A nanobody against a putative Planktothrix transposase

The starting design was a 124-residue nanobody, modelled with its framework face and all three CDR loops against a putative transposase from Planktothrix, possibly a single domain of that protein.

Target sequence: MKRQWEPEELIEQFTLTEAERTLLANKTGASRLGFAVLLKCFCQDAQFPVKKQEIPKSVISYIARQVEVSPSEWHHYSESFNFKESR

Starting nanobody sequence: QVQLQESGGGLVQAGGSLRLSCAASGRTFSISMMGWFRQAPGKEREFVAAIGVSSGRTYDADSVKGRFAISRDNAKNTVYLQMNSLKPEDTAVYYCAAVERRYYGGRRTDETYWGQGTQVTVSS

Modelled complex:
Amino acid sequence: MKRQWEPEELIEQFTLTEAERTLLANKTGASRLGFAVLLKCFCQDAQFPVKKQEIPKSVISYIARQVEVSPSEWHHYSESFNFKESR
Amino acid sequence: QVQLQESGGGLVQAGGSLRLSCAASGRTFSISMMGWFRQAPGKEREFVAAIGVSSGRTYDADSVKGRFAISRDNAKNTVYLQMNSLKPEDTAVYYCAAVERRYYGGRRTDETYWGQGTQVTVSS
Repeated sequence: MKRQWEPEELIEQFTLTEAERTLLANKTGASRLGFAVLLKCFCQDAQFPVKKQEIPKSVISYIARQVEVSPSEWHHYSESFNFKESR
Repeated sequence: QVQLQESGGGLVQAGGSLRLSCAASGRTFSISMMGWFRQAPGKEREFVAAIGVSSGRTYDADSVKGRFAISRDNAKNTVYLQMNSLKPEDTAVYYCAAVERRYYGGRRTDETYWGQGTQVTVSS
């Protein structure tokens, strides 16, 4: 995933849909933020992160604002992105 | 408008195998990614596996690494989840998801579509 995102790019690519917001209805805190980040990373085929730290703070902050969770909760989310790339 | 239909769920004994299918219909030419999520009773929905349509790259969650494999057929309208060495912890409703990538006036938008889910139950 690229490290720098312009505000227009964040809006275009990291805005939660209504369907995605429905999936979050029963989640709070770190699990709410973590799952929201996971959903938007699913949309980023060529940039799907391997590790939690590969996700830029600007992306985390933008998603956190949408789900009304402090960006600091990202540090408490258990890692569920241990992916391997294969072709 | 993309519609997703899961199939292949059922009851299986621990150590067994199942193959889930997800058929996409409607505006399928703009699908960029497909994958699987699951939700066990009383638990949060979690990522299982994904495949990039153009790249062919696959991604697996740690909890299923080495046991589950996602693939896509030659028609590229259907993805499969081969589930081997099943454990009772794999019991969940499995949901297919697809990302449609669209361009309007040079702007890219992504929209995620979900299937209705198929039940997988692994007995000990």

Numbering runs sequentially along each chain, without an antibody numbering scheme. All structures and binding effects here are computed estimates that only experiments could confirm.

The nanobody's framework residues F37, F47 and W114 covered a hydrophobic, largely helical surface that included the target's L38, L39 and F42. CDR1 lay against target D45, CDR2 reached target E85 and S86, and CDR3 ran past target E12, Q13 and C43. Every edit below was made in the nanobody and compared with the working design, the best one up to that point.

The first design combined R57->Q in CDR2 with R101->L in CDR3. R57 had formed a salt bridge with target E85 and a hydrogen bond to the target's A46 backbone, while R101 bonded to its C43 backbone. The predicted effect was negative, and no reliable pose emerged. Losing the arginines' polar contacts may have mattered, but the two edits could not be judged separately.

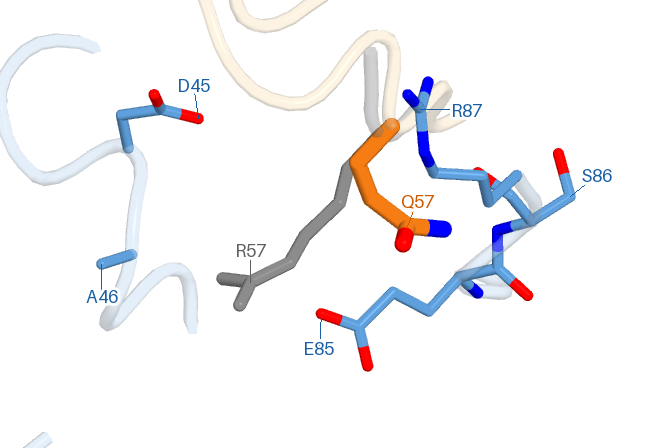
R57->Q, overlaid on the earlier pose near target D45, A46, E85 and S86, with the old side chain gray, the new one orange and target residues blue. These views use one predicted model apiece and draw its polar contacts as dashes; the text counts only contacts that most of the models share.

G52->Y placed an aromatic ring in CDR2, where glycine had only grazed target D45. Predicted affinity fell. The model could not place this nanobody with confidence, so the cause was uncertain, though the rigid ring may have been hard to accommodate.

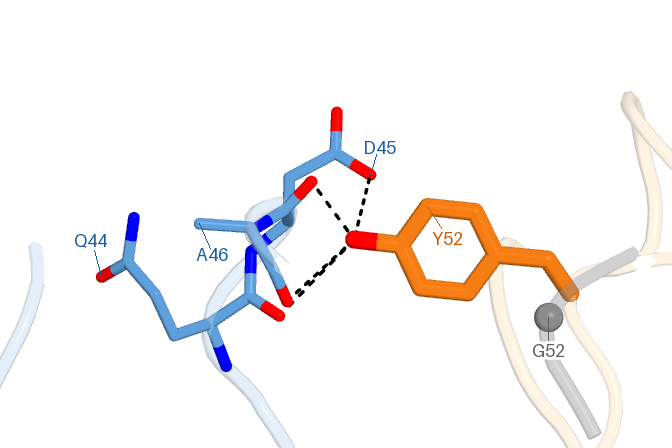
G52->Y beside target Q44, D45 and A46.

M33->S shortened a CDR1 side chain that had rested on target D45. Predicted affinity rose sharply, and this became the working design. Serine hydrogen-bonded to the target's F42 backbone and packed against F42 and D45, while nanobody A50 and Y59 gained contacts with target F48 and A46. A small polar residue probably let the surfaces settle closer together.

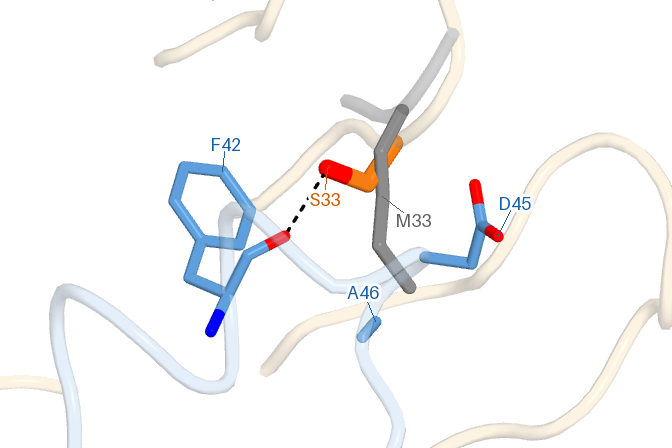
M33->S with target F42, D45 and A46.

Next came G35->F, at a CDR1 glycine in slight contact with target F42. The predicted effect was strongly negative, with no dependable pose. Glycine has no side chain, and that empty space may be what lets the target's ring approach.

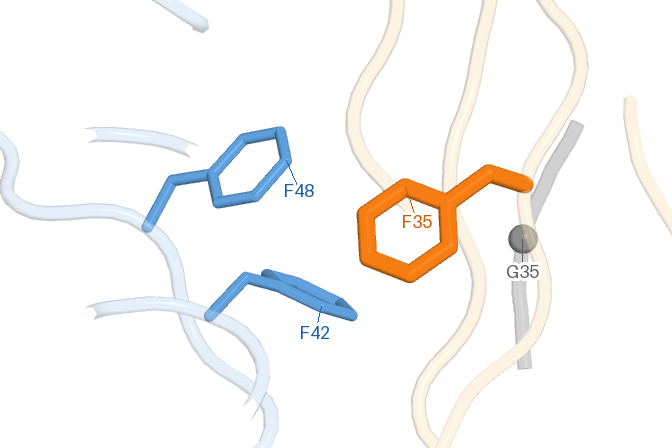
G35->F near target F42 and F48.

R57->K exchanged one positive side chain for another. In the working design, the arginine only brushed target E85 and S86. Predicted affinity was essentially unchanged, so arginine stayed. Lysine packed on E85 and formed a salt bridge with it, a reminder that an added charge pair need not bring a net gain.

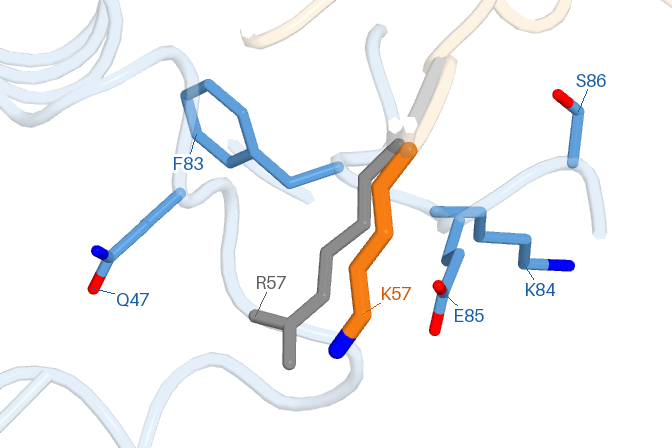
R57->K beside target F83, K84, E85 and S86.

S32->T and G35->K were tried together in CDR1, where the serine had lightly touched target C43 and D45 and the glycine had skimmed target F42. The pair was predicted to weaken binding greatly. No trustworthy pose was found. Crowding at position 35 would fit the phenylalanine result, although the threonine could have contributed.

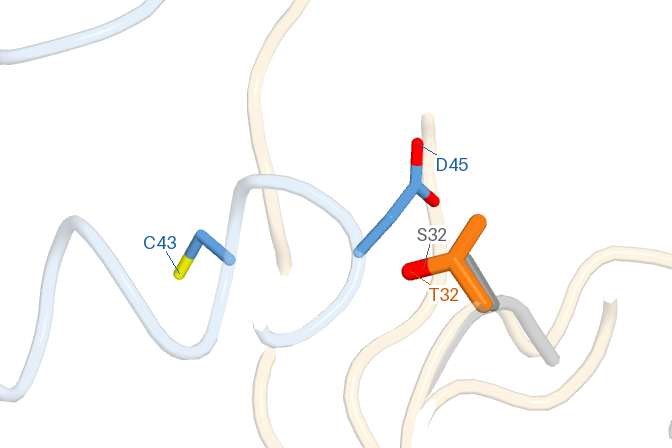
S32->T, overlaid on the earlier pose near target C43 and D45.

S32->Y then changed that serine alone, again starting from its faint contact with target C43 and D45. Predicted affinity fell. Tyrosine hardly reached D45, and although the backbone of nanobody V53 and S54 gained hydrogen bonds to that residue, S33 lost its packing on it and F37 lost target L38. The ring may have shifted the fit while offering little itself.

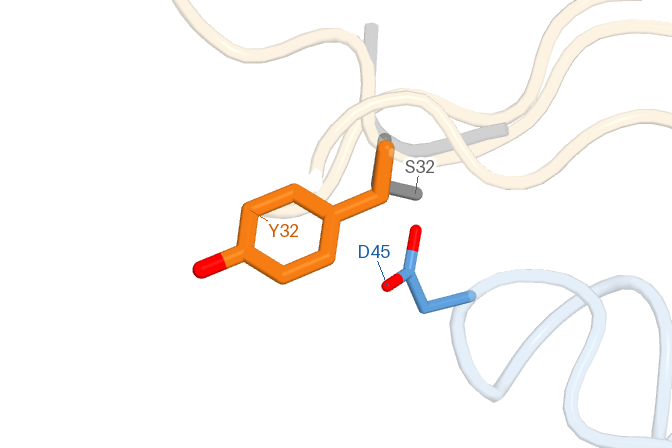
S32->Y next to target D45.

In CDR3, D110->P replaced an aspartate that now made only marginal contact with target C43. The predicted effect was positive, and proline joined the working design. It packed on C43, while nanobody R101 gained a hydrogen bond to target Q13, and T58 and K65 gained bonds to target K84 and N82. Nanobody R108 gave up some contacts. Proline plausibly helped by stiffening the loop and removing a charge beside a fairly nonpolar cysteine.

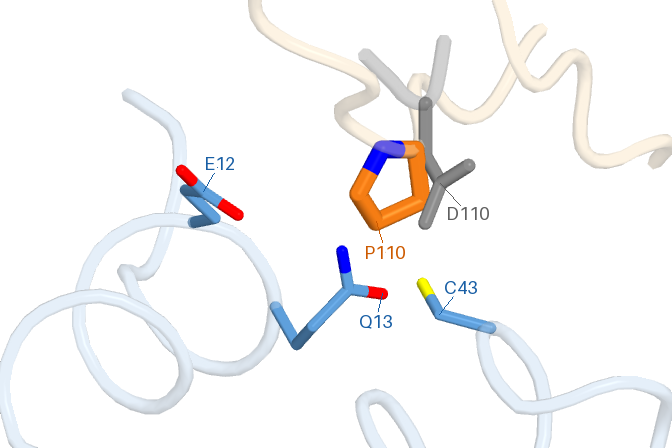
D110->P with target E12, Q13 and C43.

Y59->W enlarged a CDR2 ring that lay against target A46, F48 and F83. Predicted affinity held about level, and tyrosine was retained. Tryptophan kept both phenylalanine contacts, reached target V50 and F81, and bonded to the A46 backbone, but nanobody K65 lost its bond to target N82. The patch seemed to accept either aromatic residue.

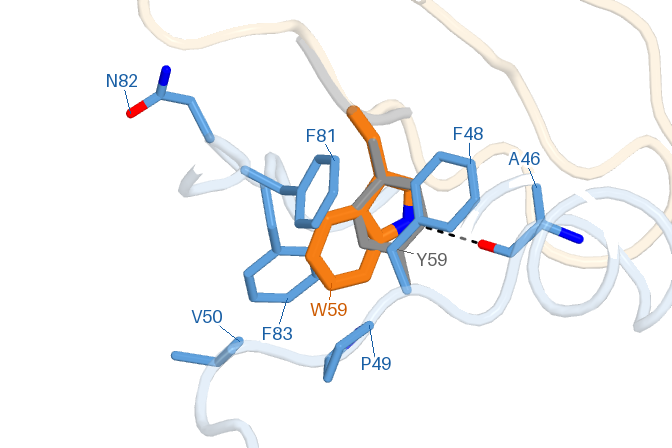
Y59->W among target A46, F48, V50, F81 and F83.

Y59->E put an acid in place of the same tyrosine, with its contacts to target A46, F48 and F83. This was predicted to weaken binding. Glutamate kept only F48, and neighboring nanobody residues lost hydrogen bonds to target N82, K84 and S86. A charged group was probably a poor substitute for a ring against this hydrophobic surface.

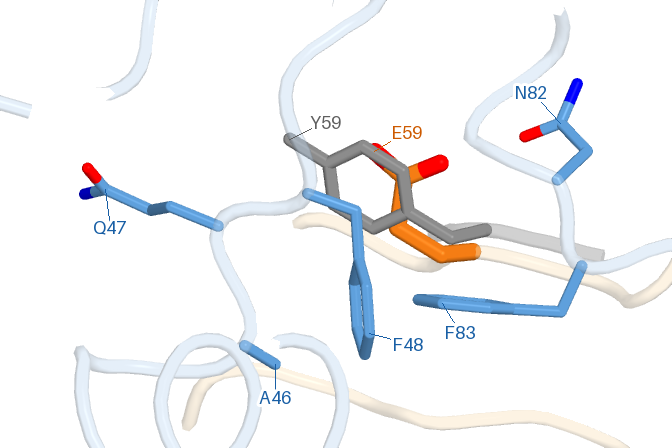
Y59->E near target A46, F48, N82 and F83.

The next design paired M34->D in CDR1 with T112->I in CDR3. Both old residues had been at the edge of contact with target F42, and the threonine also grazed target E20 and C43. Predicted affinity rose, and both edits were carried forward. Aspartate remained almost out of contact, whereas isoleucine packed against E20, F42 and C43. Better hydrophobic packing was a plausible explanation, but neither edit was tested alone.

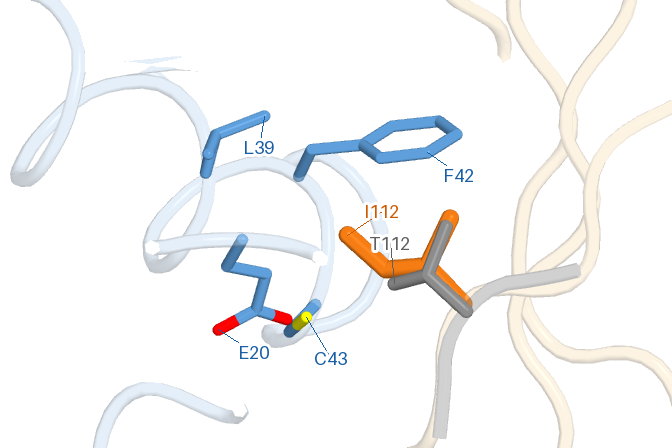
T112->I with target E20, L39, F42 and C43.

A50->P altered a CDR2 alanine seated against target F42 and F48. The predicted effect was negative. Proline kept both contacts, but nanobody F47 gained packing on target F35, L39 and F42, while nanobody F37 lost target F35 and L38. Nanobody S32 also lost a hydrogen bond to target D45. Proline's constrained backbone may have distorted the fit here.

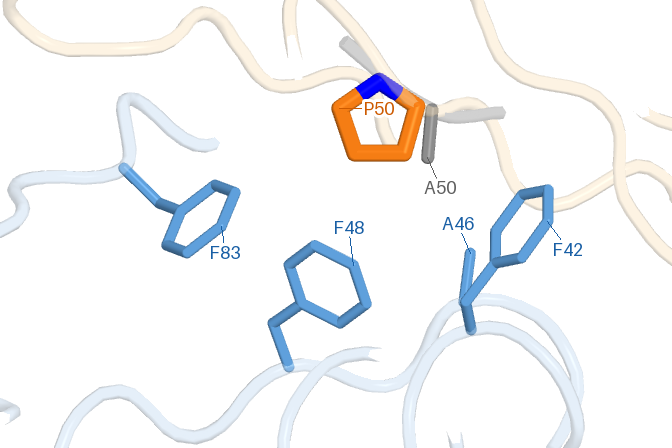
A50->P near target F42, A46, F48 and F83.

I112->A trimmed the isoleucine that packed on target E20, F42 and C43. Predicted affinity fell. Alanine retained just a slight contact with E20, and new packing between nanobody W114 and target L39 evidently did not compensate. This supported a role for hydrophobic bulk at position 112, though it left the contribution of D34 unresolved.

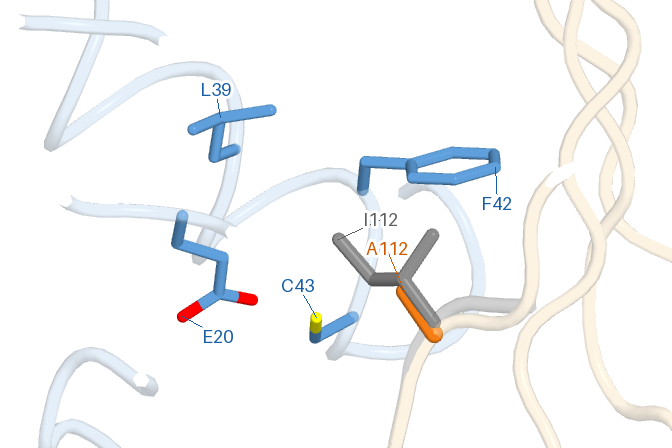
I112->A with target E20, L39, F42 and C43.

R57->L and R108->G removed two arginines. R57 was by now packing on target F83 and E85 and salt-bridging to E85, while R108 used its backbone to bond to target E12 and Q13. The predicted effect was roughly neutral, and neither edit was kept. Leucine made little contact, glycine preserved the backbone bond to Q13, and nanobody E44 gained a salt bridge with target K27. Neither arginine side chain appeared essential, though opposing effects could have cancelled.

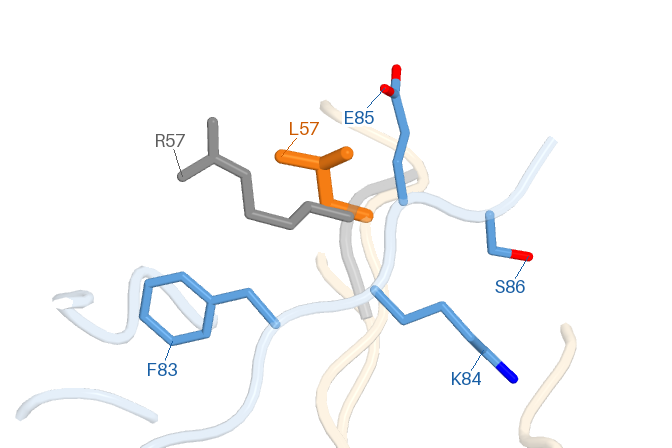
R57->L beside target F83, K84, E85 and S86.

G52->R introduced a long, charged side chain where glycine had skimmed target D45 and A46. Predicted affinity scarcely moved, so glycine remained. Arginine bonded to the D45 backbone, while nanobody R101 lost its bond to the target's C43 backbone. Size alone was therefore unlikely to explain the earlier tyrosine result; arginine's flexibility, or the intervening edits, may have made the difference.

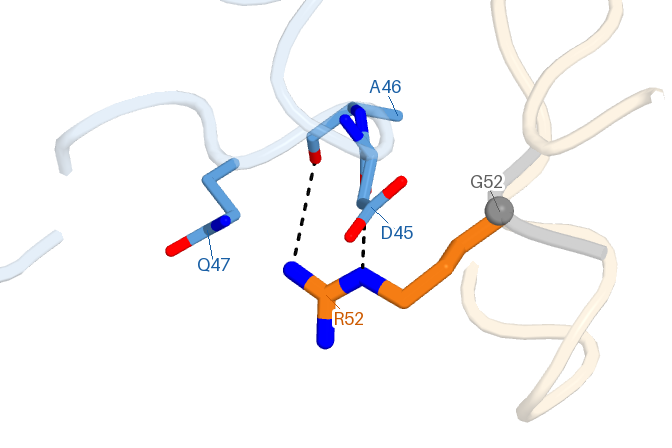
G52->R near target D45, A46 and Q47.

S33->Q lengthened the serine that bonded to the target's F42 backbone and packed on F42, D45 and A46. Predicted affinity dropped steeply. Glutamine kept all those contacts and even added a bond to the D45 backbone, so its own contacts did not explain the loss, although nanobody S32 lost its bond to D45. Since methionine had also fared much worse than serine, the site probably favored a short side chain.

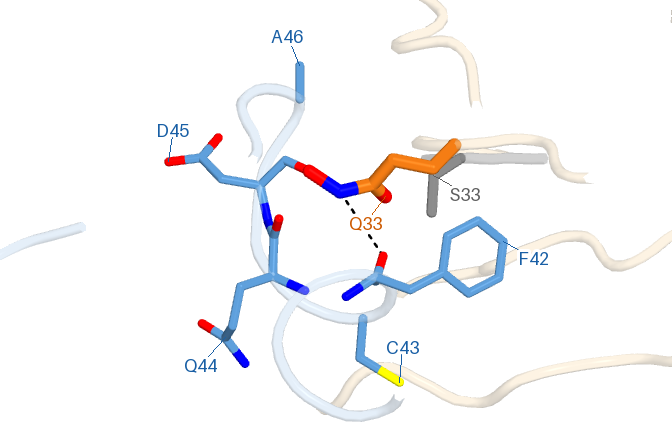
S33->Q with target F42, C43, D45 and A46.

G35->W set the largest aromatic side chain where glycine had lightly met target F42. It was predicted to weaken binding severely, and the pose could not be resolved. As with phenylalanine and lysine, a lack of room was the likeliest reason.

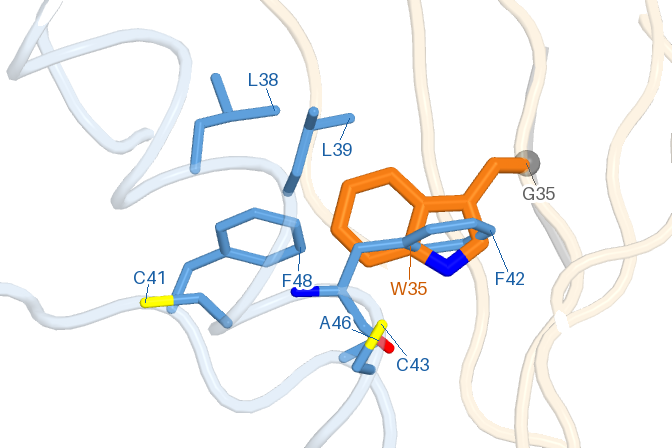
G35->W, overlaid on the earlier pose near target L38, L39, F42 and F48.

The best design overall carried M33->S, M34->D, D110->P and T112->I. It was predicted to bind far more strongly than the starting design, with a confidently modelled interface.

Final nanobody sequence: QVQLQESGGGLVQAGGSLRLSCAASGRTFSISSDGWFRQAPGKEREFVAAIGVSSGRTYDADSVKGRFAISRDNAKNTVYLQMNSLKPEDTAVYYCAAVERRYYGGRRTPEIYWGQGTQVTVSS

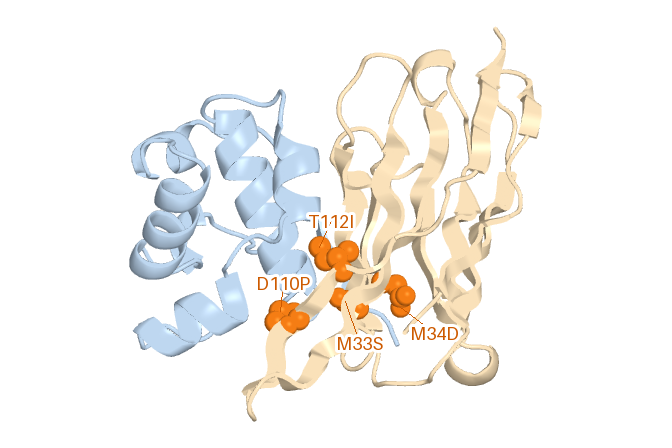
The final complex, with the target pale blue, the nanobody pale orange and the side chains that differ from the start shown as orange spheres.

The predictions favor a binder that fits closely around the target's F42 and C43. On the nanobody, that means a short polar serine at 33, glycine at 35, alanine at 50, proline at 110 and a substantial hydrophobic side chain such as isoleucine at 112. An aromatic residue at 59 suits target F48 and F83. Nanobody F37, F47 and W114 cover more of the hydrophobic surface, although they were never varied. Positions 57 and 108 appear more tolerant, and the value of D34 is unknown. The predictions argue against bulk at 35, long side chains at 33, tyrosine at 32 or 52, proline at 50, glutamate at 59 and shrinking 112 to alanine.